A protein surface built from helices and loops poses a mixed problem of recognition. Nonpolar side chains, charged groups and exposed backbone lie side by side, and a binder must cover the first while compensating the others for the water it displaces. The site considered here was such a surface, on a putative HTH3-family transcriptional regulator from Corynebacterium, and the binder was an antibody Fv.

Target sequence: MTLTSPTTTDHNQDDNADSVIIPAPHPGEILKLGFLEPLAITQYRLAKDLGVSESQISRLVRGQIGLSASLAVRLAAYFGNSAEFWVGIQESHDLFHARQNTDISNIPS

Starting design: VH: EVTLKESGPALVKPTQTLTLTCTFSGFSLSEGASNVGWIRQPPGKALEWLANIAGLDEKGYNPSLKNRLTISKDTSKNQVVLTMTNMDPVDTATYYCARRLPGAFKVWGQGTMVTVSS VL: DIQMTQSPSSLSASVGDRVTITCLASEDILGFLAWYQQKPGKAPKLLIYAADSLESGVPSRFSGSGSGTDYTLTISSLQPEDFATYYCQQLLETPFTFGGGTKVEIK

Predicted starting complex, target first:
């Protein structure tokens, strides 16, 4: 699976499951599909190597909690990318869902 | 099997620009988790990290050399290119490319010796 | 920048000895530390990542330990093939600095 920048979100009309691009995905989904599965890293191994609890990793991957700045720093150090990459995914996810679920029709422009 | 190999000039004159190419196989930089870096080692001295590039074109540079370094990739050729401007004799070193996997640089090229002299 | 102070800079030991090498980071690196072995004329070879995780194919006589700022590489029973220079590297934040190295010589 090819991942895009957290500032880029696309849909693929001719997709099968392996080519679908999901708009503003949860950071746990990016972690699972973009990093853990391609690198064959278990959630247990990740938690151990990051020095965090397995429960925290499991809840993140399942989308039950958001990604904290502290965990973003650890993920970036582990995978060799930036903390801004991880925080940006969380930000994009949060704003996408806030726009879907927030009525602004009565707010003066 | 993952392999990496450095190529470039063995001799560079002061002030010239050095261009090094890392050619690799067994993985793709189109994946977000993929990451390739450059490390150098002056003769008889310690290792020094220079730069990294990830599959989503995220780049990192050693701040002490940031204005002199450019890293790029060509995923269709399985290549990463490092350019270092304004070379000086103190930059004489063996230059390595290496694949970063979680927590470390796991797979290294054999290295290429670059001498900077008149 | 995070400074990595590696000690000793060199040592001599006999086959069968227990050898320890230390790295001190100038600030907490949260366990993001790797150890490498380098033989003359060769590229570095990864031994340990994430402070204490043994790389596949590396003999079990090598082990890593530590947390915070203090990290140790141990060779439990030194073998003739362990003659090399050893480096630590922090991977928490750029620049990903290496220690100065430890040259291990076999008596």

All structures and binding outcomes described here were predicted by a computational model, and none was measured in an experiment. Each variant was made from the template, the best design up to that point, and compared with it. Antibody residues carry the label VH or VL and are numbered sequentially along each chain, not by an antibody convention. Residues without a chain label belong to the target.

## VH R100I

The mutation VH R100I, in CDR-H3, ranked far lower than the starting design. VH Arg100 had donated a hydrogen bond to the backbone of Ala77 and rested against Gly80, where a target helix gives way to a loop. Isoleucine is short and branched, and its side chain cannot donate such a bond. This loss may explain the result, although the variant could not be placed reliably on the target.

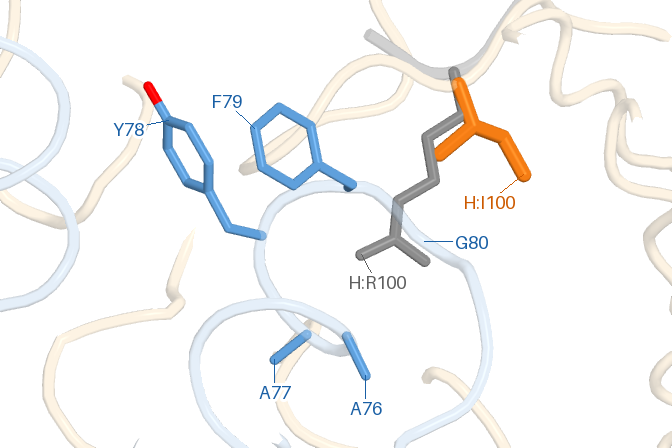
VH R100I laid onto the template's pose, with the old side chain in gray, the new one in orange and target residues Ala76 to Gly80 in blue. In every panel, a dashed line is a polar contact in that particular model; a bond that most other predictions lack is treated as absent in the text.

## VH A33L

Predicted affinity was higher with VH A33L, in CDR-H1. The alanine had touched Phe35 and Leu39. Leucine kept both contacts and also reached Pro38, probably covering more of this nonpolar helical surface than a methyl group could. Elsewhere, VH Glu58 lost its contact with Phe85. The variant became the template.

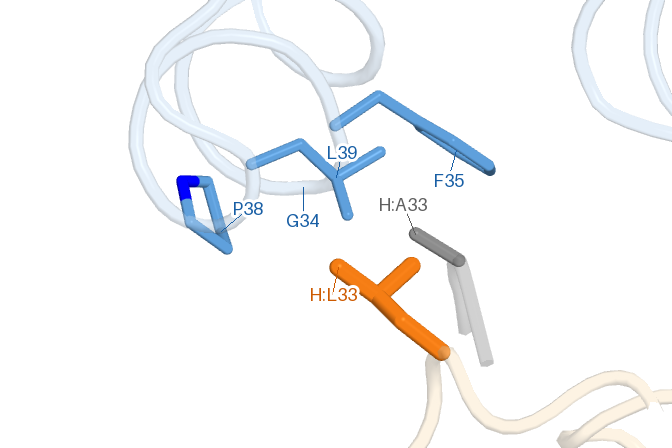
VH A33L beside target residues Gly34, Phe35, Pro38 and Leu39.

## VH E58Q

The CDR-H2 variant VH E58Q was predicted to bind far worse. In the template, VH Glu58 formed a hydrogen bond with Ser82 in the target loop. Glutamine has nearly the same shape, but its neutral amide is a weaker acceptor than a carboxylate. The result suggested that the charged acceptor mattered, though no dependable structure of the variant emerged to show this.

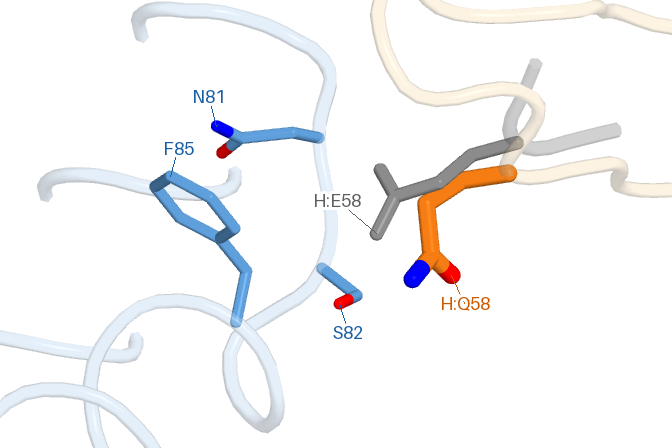
VH E58Q with target residues Asn81, Ser82 and Phe85.

## VH P102S

With VH P102S in CDR-H3, the design ranked far lower. The proline ring had nestled among Leu39, Ile41, Tyr78 and Phe79, whereas serine retained only Tyr78. A small polar side chain presumably left this hydrophobic cluster poorly covered, and removing the ring may also have loosened the antibody loop.

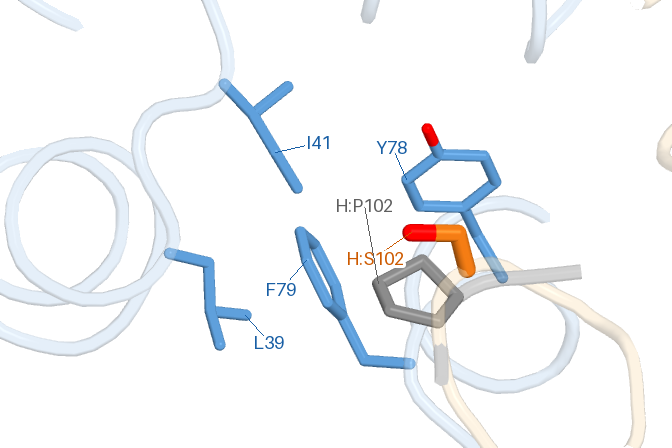
VH P102S among target residues Leu39, Ile41, Tyr78 and Phe79.

## VL F32M

VL F32M, in CDR-L1, lowered the predicted affinity. VL Phe32 had lain against Leu50, Arg74, Ala77 and Tyr78, and methionine preserved these contacts except the one with Tyr78. A flexible nonpolar chain appeared to be only a partial substitute for a flat ring next to an aromatic neighbour.

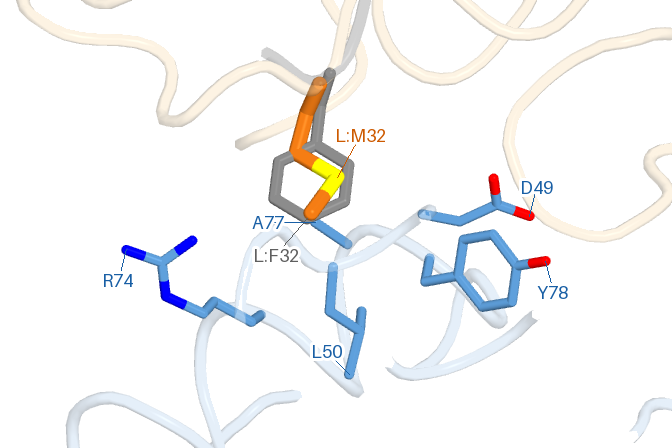
VL F32M with target residues Leu50, Arg74, Ala77 and Tyr78.

## VH R100Q

Predicted binding was far worse for VH R100Q. Glutamine lacked the arginine's hydrogen bond to the Ala77 backbone and only grazed Gly80. VH Asn35 gained a hydrogen bond to the backbone of Phe79, which evidently did not compensate. Polarity alone therefore seemed insufficient at VH position 100, where glutamine offered neither the reach nor the charge of arginine.

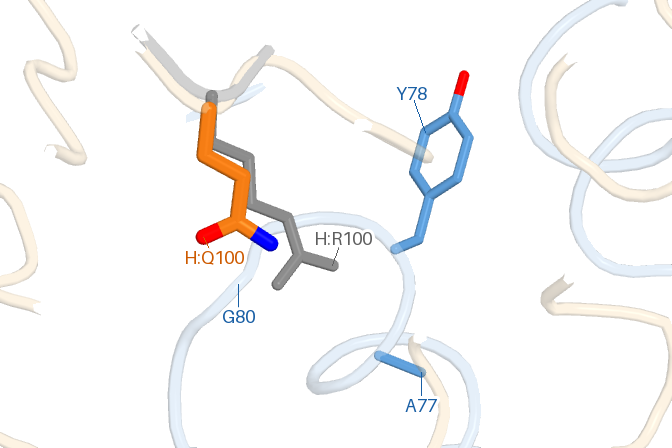
VH R100Q near target residues Ala77, Tyr78 and Gly80.

## VL F32E

The variant carrying VL F32E ranked far below the template. Its placement on the target was uncertain, so only the old contacts could guide interpretation. A carboxylate in place of the phenyl ring would have to shed water beside Leu50, Ala77 and Tyr78, with the acidic Asp49 nearby. Any attraction to Arg74 probably could not repay that cost.

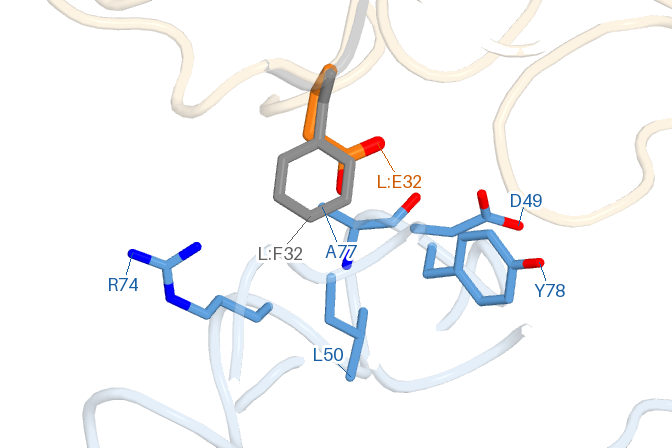
VL F32E laid onto the template's pose, with target residues Asp49, Leu50, Arg74, Ala77 and Tyr78.

## VH R100K

VH R100K gave a far lower predicted affinity. Lysine conserved the positive charge, yet the model found no convincing arrangement for the complex. Together with the isoleucine and glutamine variants, this suggested that the contact with the Ala77 backbone and Gly80 depended on the length of arginine and its flat guanidinium group.

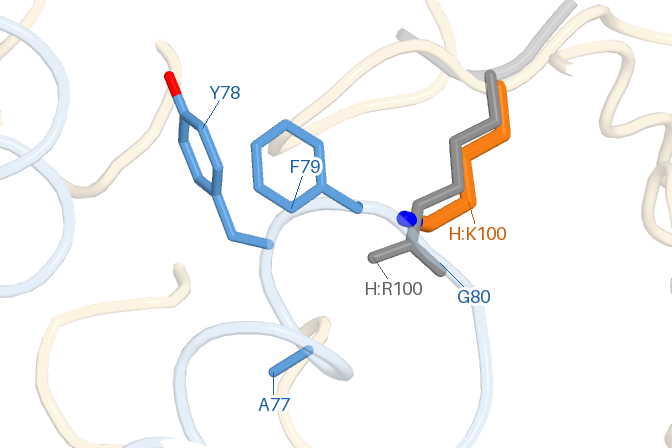
VH R100K beside target residues Ala77 to Gly80.

## VL L30A

The design with VL L30A, in CDR-L1, was predicted to bind worse. VL Leu30 had made only glancing contact with Val73 and Arg74, and alanine kept just a light touch on Arg74. So small a change in contacts did not fully explain the outcome. The leucine may have sheltered the edge of the interface or supported its own loop.

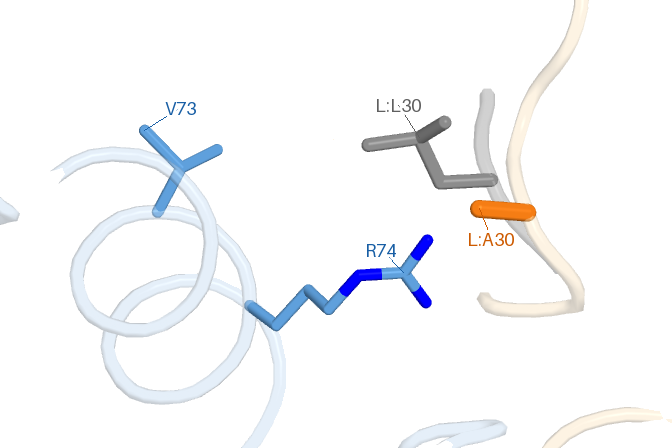
VL L30A next to target residues Val73 and Arg74.

## VL Y49D

The framework mutation VL Y49D ranked far lower. VL Tyr49 had merely brushed Arg45, Asp49 and Tyr78 of the target, and the variant yielded no trustworthy pose, so the contacts left the size of the loss unexplained. Repulsion between the new carboxylate and the target's Asp49 was one possibility, and loss of the ring's support for neighbouring antibody loops was another.

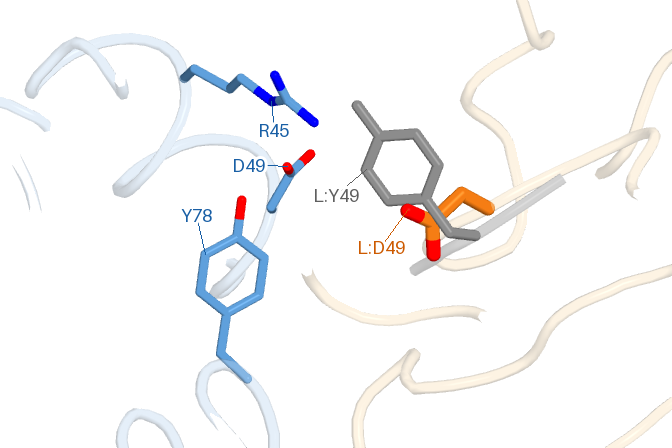
VL Y49D with target residues Arg45, Asp49 and Tyr78.

## VH L33R

Predicted affinity was far lower after VH L33R. The leucine had covered Phe35, Pro38 and Leu39, a patch whose side chains offer no countercharge to a guanidinium group. The arginine variant could not be positioned with any certainty. Since leucine had outranked alanine, added size seemed useful here when it was nonpolar.

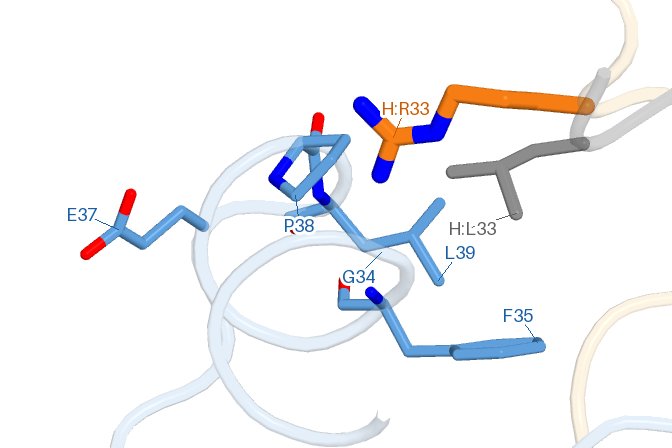
VH L33R laid onto the template's pose, near target residues Phe35, Glu37, Pro38 and Leu39.

## VL F32Y

VL F32Y was predicted to bind far worse. Tyrosine adds only a hydroxyl to the ring that had sat among Leu50, Arg74, Ala77 and Tyr78, but no reliable complex was obtained. The hydroxyl may have lacked room or a hydrogen-bonding partner. That reading fitted the other variants at this position, since nonpolar methionine had cost less than either tyrosine or glutamate.

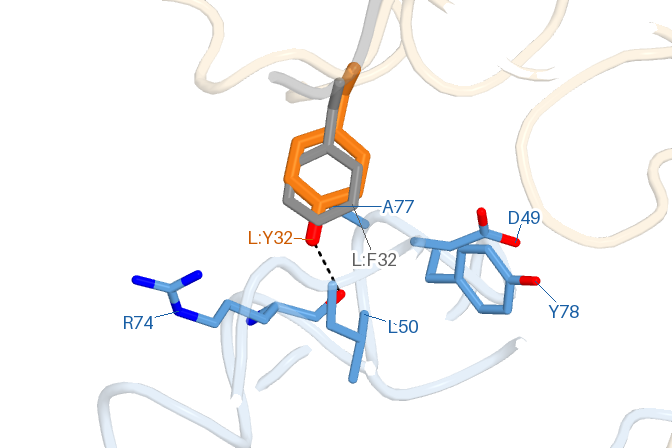
VL F32Y among target residues Leu50, Arg74, Ala77 and Tyr78.

## VH G60F

With VH G60F in CDR-H2, the design ranked higher. Glycine had made no persistent contact with the target, whereas the phenyl ring lay against Asn81 and Ser82. VH Asn35 also gained a hydrogen bond to the Phe79 backbone. Even a polar loop presents surface on which a ring can rest, and this added contact was the likely benefit. The variant, carrying VH A33L + G60F, became the template.

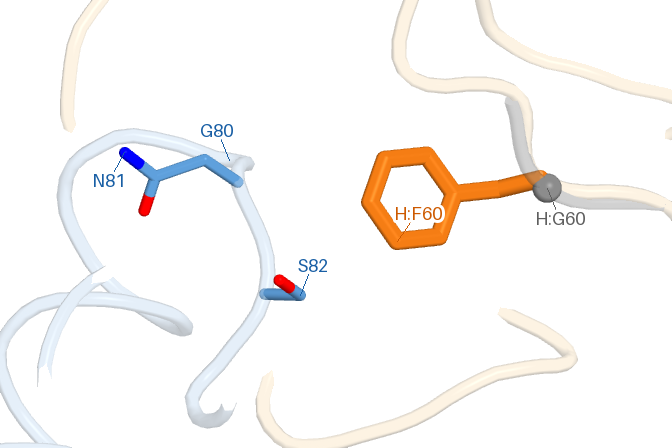
VH G60F with target residues Gly80, Asn81 and Ser82, the earlier binder laid onto the new pose.

## VL S53R

The CDR-L2 mutation VL S53R led to a lower predicted affinity. In this template, VL Ser53 formed hydrogen bonds with Lys48 and Asp49. Arginine lay against both, bonded to the Lys48 backbone and formed a salt bridge with Asp49, but the salt bridge between VL Asp52 and Lys48 disappeared. Exchanging one ion pair for another while immobilizing a long side chain may have cost more than the new contacts returned.

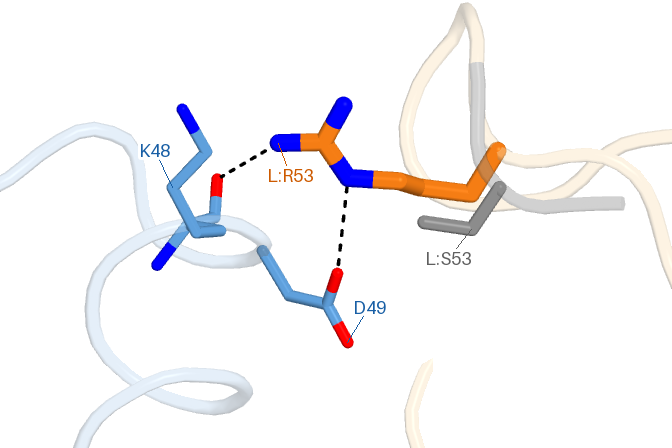
VL S53R beside target residues Lys48 and Asp49.

## VH P102L

The VH P102L variant ranked lower than the template. Leucine still met Ile41 and Tyr78 but, despite its greater size, lost the proline's contacts with Leu39 and Phe79. The penalty was milder than that of serine in the earlier template. Nonpolar character thus seemed to supply part of the fit, with the rest perhaps coming from the compact ring and constrained backbone of proline.

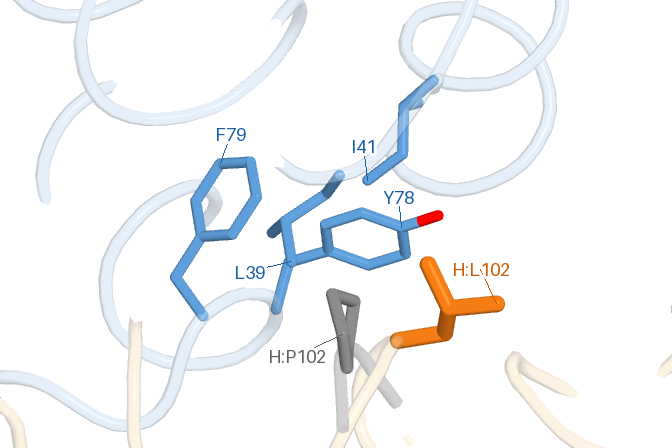
VH P102L among target residues Leu39, Ile41, Tyr78 and Phe79.

## VH F60Y

For VH F60Y, predicted binding was far worse. Where phenylalanine had rested on Asn81 and Ser82, tyrosine only skimmed these residues and Gly80. VH Glu58 lost its hydrogen bonds to the side chain and backbone of Ser82, and VH Asn35 lost its bond to the Phe79 backbone. Accommodating the hydroxyl probably disturbed the fit along the target loop, consistent with the sensitivity already seen at VH Glu58.

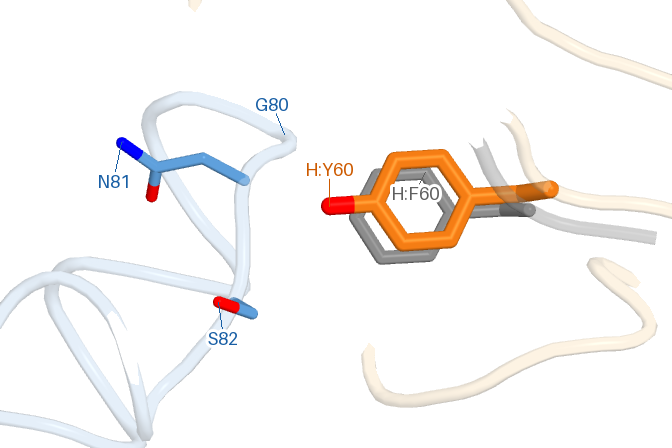
VH F60Y near target residues Gly80, Asn81 and Ser82.

## VH G32W

The CDR-H1 variant VH G32W was predicted to bind better. Glycine had no lasting contact with the target, but tryptophan spanned Met1, Leu3, Gly34, Phe35 and Phe85. Covering this largely nonpolar surface with a broad indole apparently outweighed the changes elsewhere: VH Asn35 lost its hydrogen bond to the Phe79 backbone, and VL Asp52 came close to the like-charged Asp49. The mutation was kept.

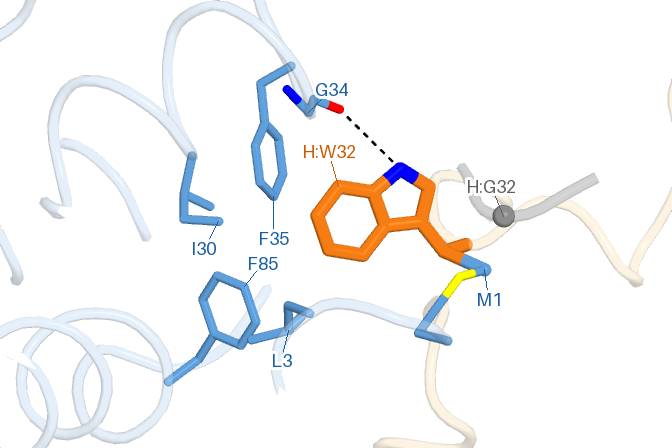
VH G32W with target residues Met1, Leu3, Ile30, Gly34, Phe35 and Phe85.

## The resulting design

The best design of the series carried VH G32W + A33L + G60F with an unchanged VL. It ranked far higher than the starting design, and its interface was predicted with confidence.

Final design: VH: EVTLKESGPALVKPTQTLTLTCTFSGFSLSEWLSNVGWIRQPPGKALEWLANIAGLDEKFYNPSLKNRLTISKDTSKNQVVLTMTNMDPVDTATYYCARRLPGAFKVWGQGTMVTVSS VL: DIQMTQSPSSLSASVGDRVTITCLASEDILGFLAWYQQKPGKAPKLLIYAADSLESGVPSRFSGSGSGTDYTLTISSLQPEDFATYYCQQLLETPFTFGGGTKVEIK

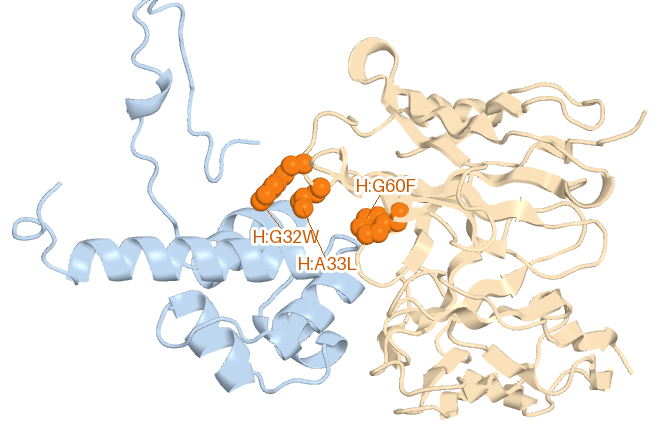
The whole final complex, with the target in pale blue, the binder in pale orange and the side chains of VH G32W + A33L + G60F as orange spheres.

## What the site asked of a binder

The predictions favored closely fitted nonpolar side chains over the target's hydrophobic surfaces. These were a broad aromatic at VH Trp32 for the patch around Phe35 and Phe85, an aliphatic chain at VH Leu33 reaching Pro38, the compact ring of VH Pro102 among Leu39, Ile41, Tyr78 and Phe79, and a plain phenyl ring at VL Phe32 against Leu50 and Tyr78. Another phenyl ring, VH Phe60, suited the loop at Asn81 and Ser82.

Among the polar contacts, they favored arginine at VH position 100 for the Ala77 backbone, glutamate at VH position 58 for Ser82, and a small serine at VL position 53 beside the salt bridge from VL Asp52 to Lys48. VH Asn35 and VH Gly103 bonded to the backbones of Gly80 and Tyr78, respectively, but were never varied. VL Leu30 and VL Tyr49 were worth retaining despite their light contacts.

The predictions argued against placing charge on the nonpolar patches, adding a hydroxyl to either phenyl ring, and shrinking side chains that already touched the target. Even conservative exchanges, lysine for VH Arg100 or glutamine for VH Glu58, were strongly disfavored. Predicted affinity rose where a glycine or alanine gave way to a larger hydrophobic residue that reached more of the target while these polar anchors stayed in place.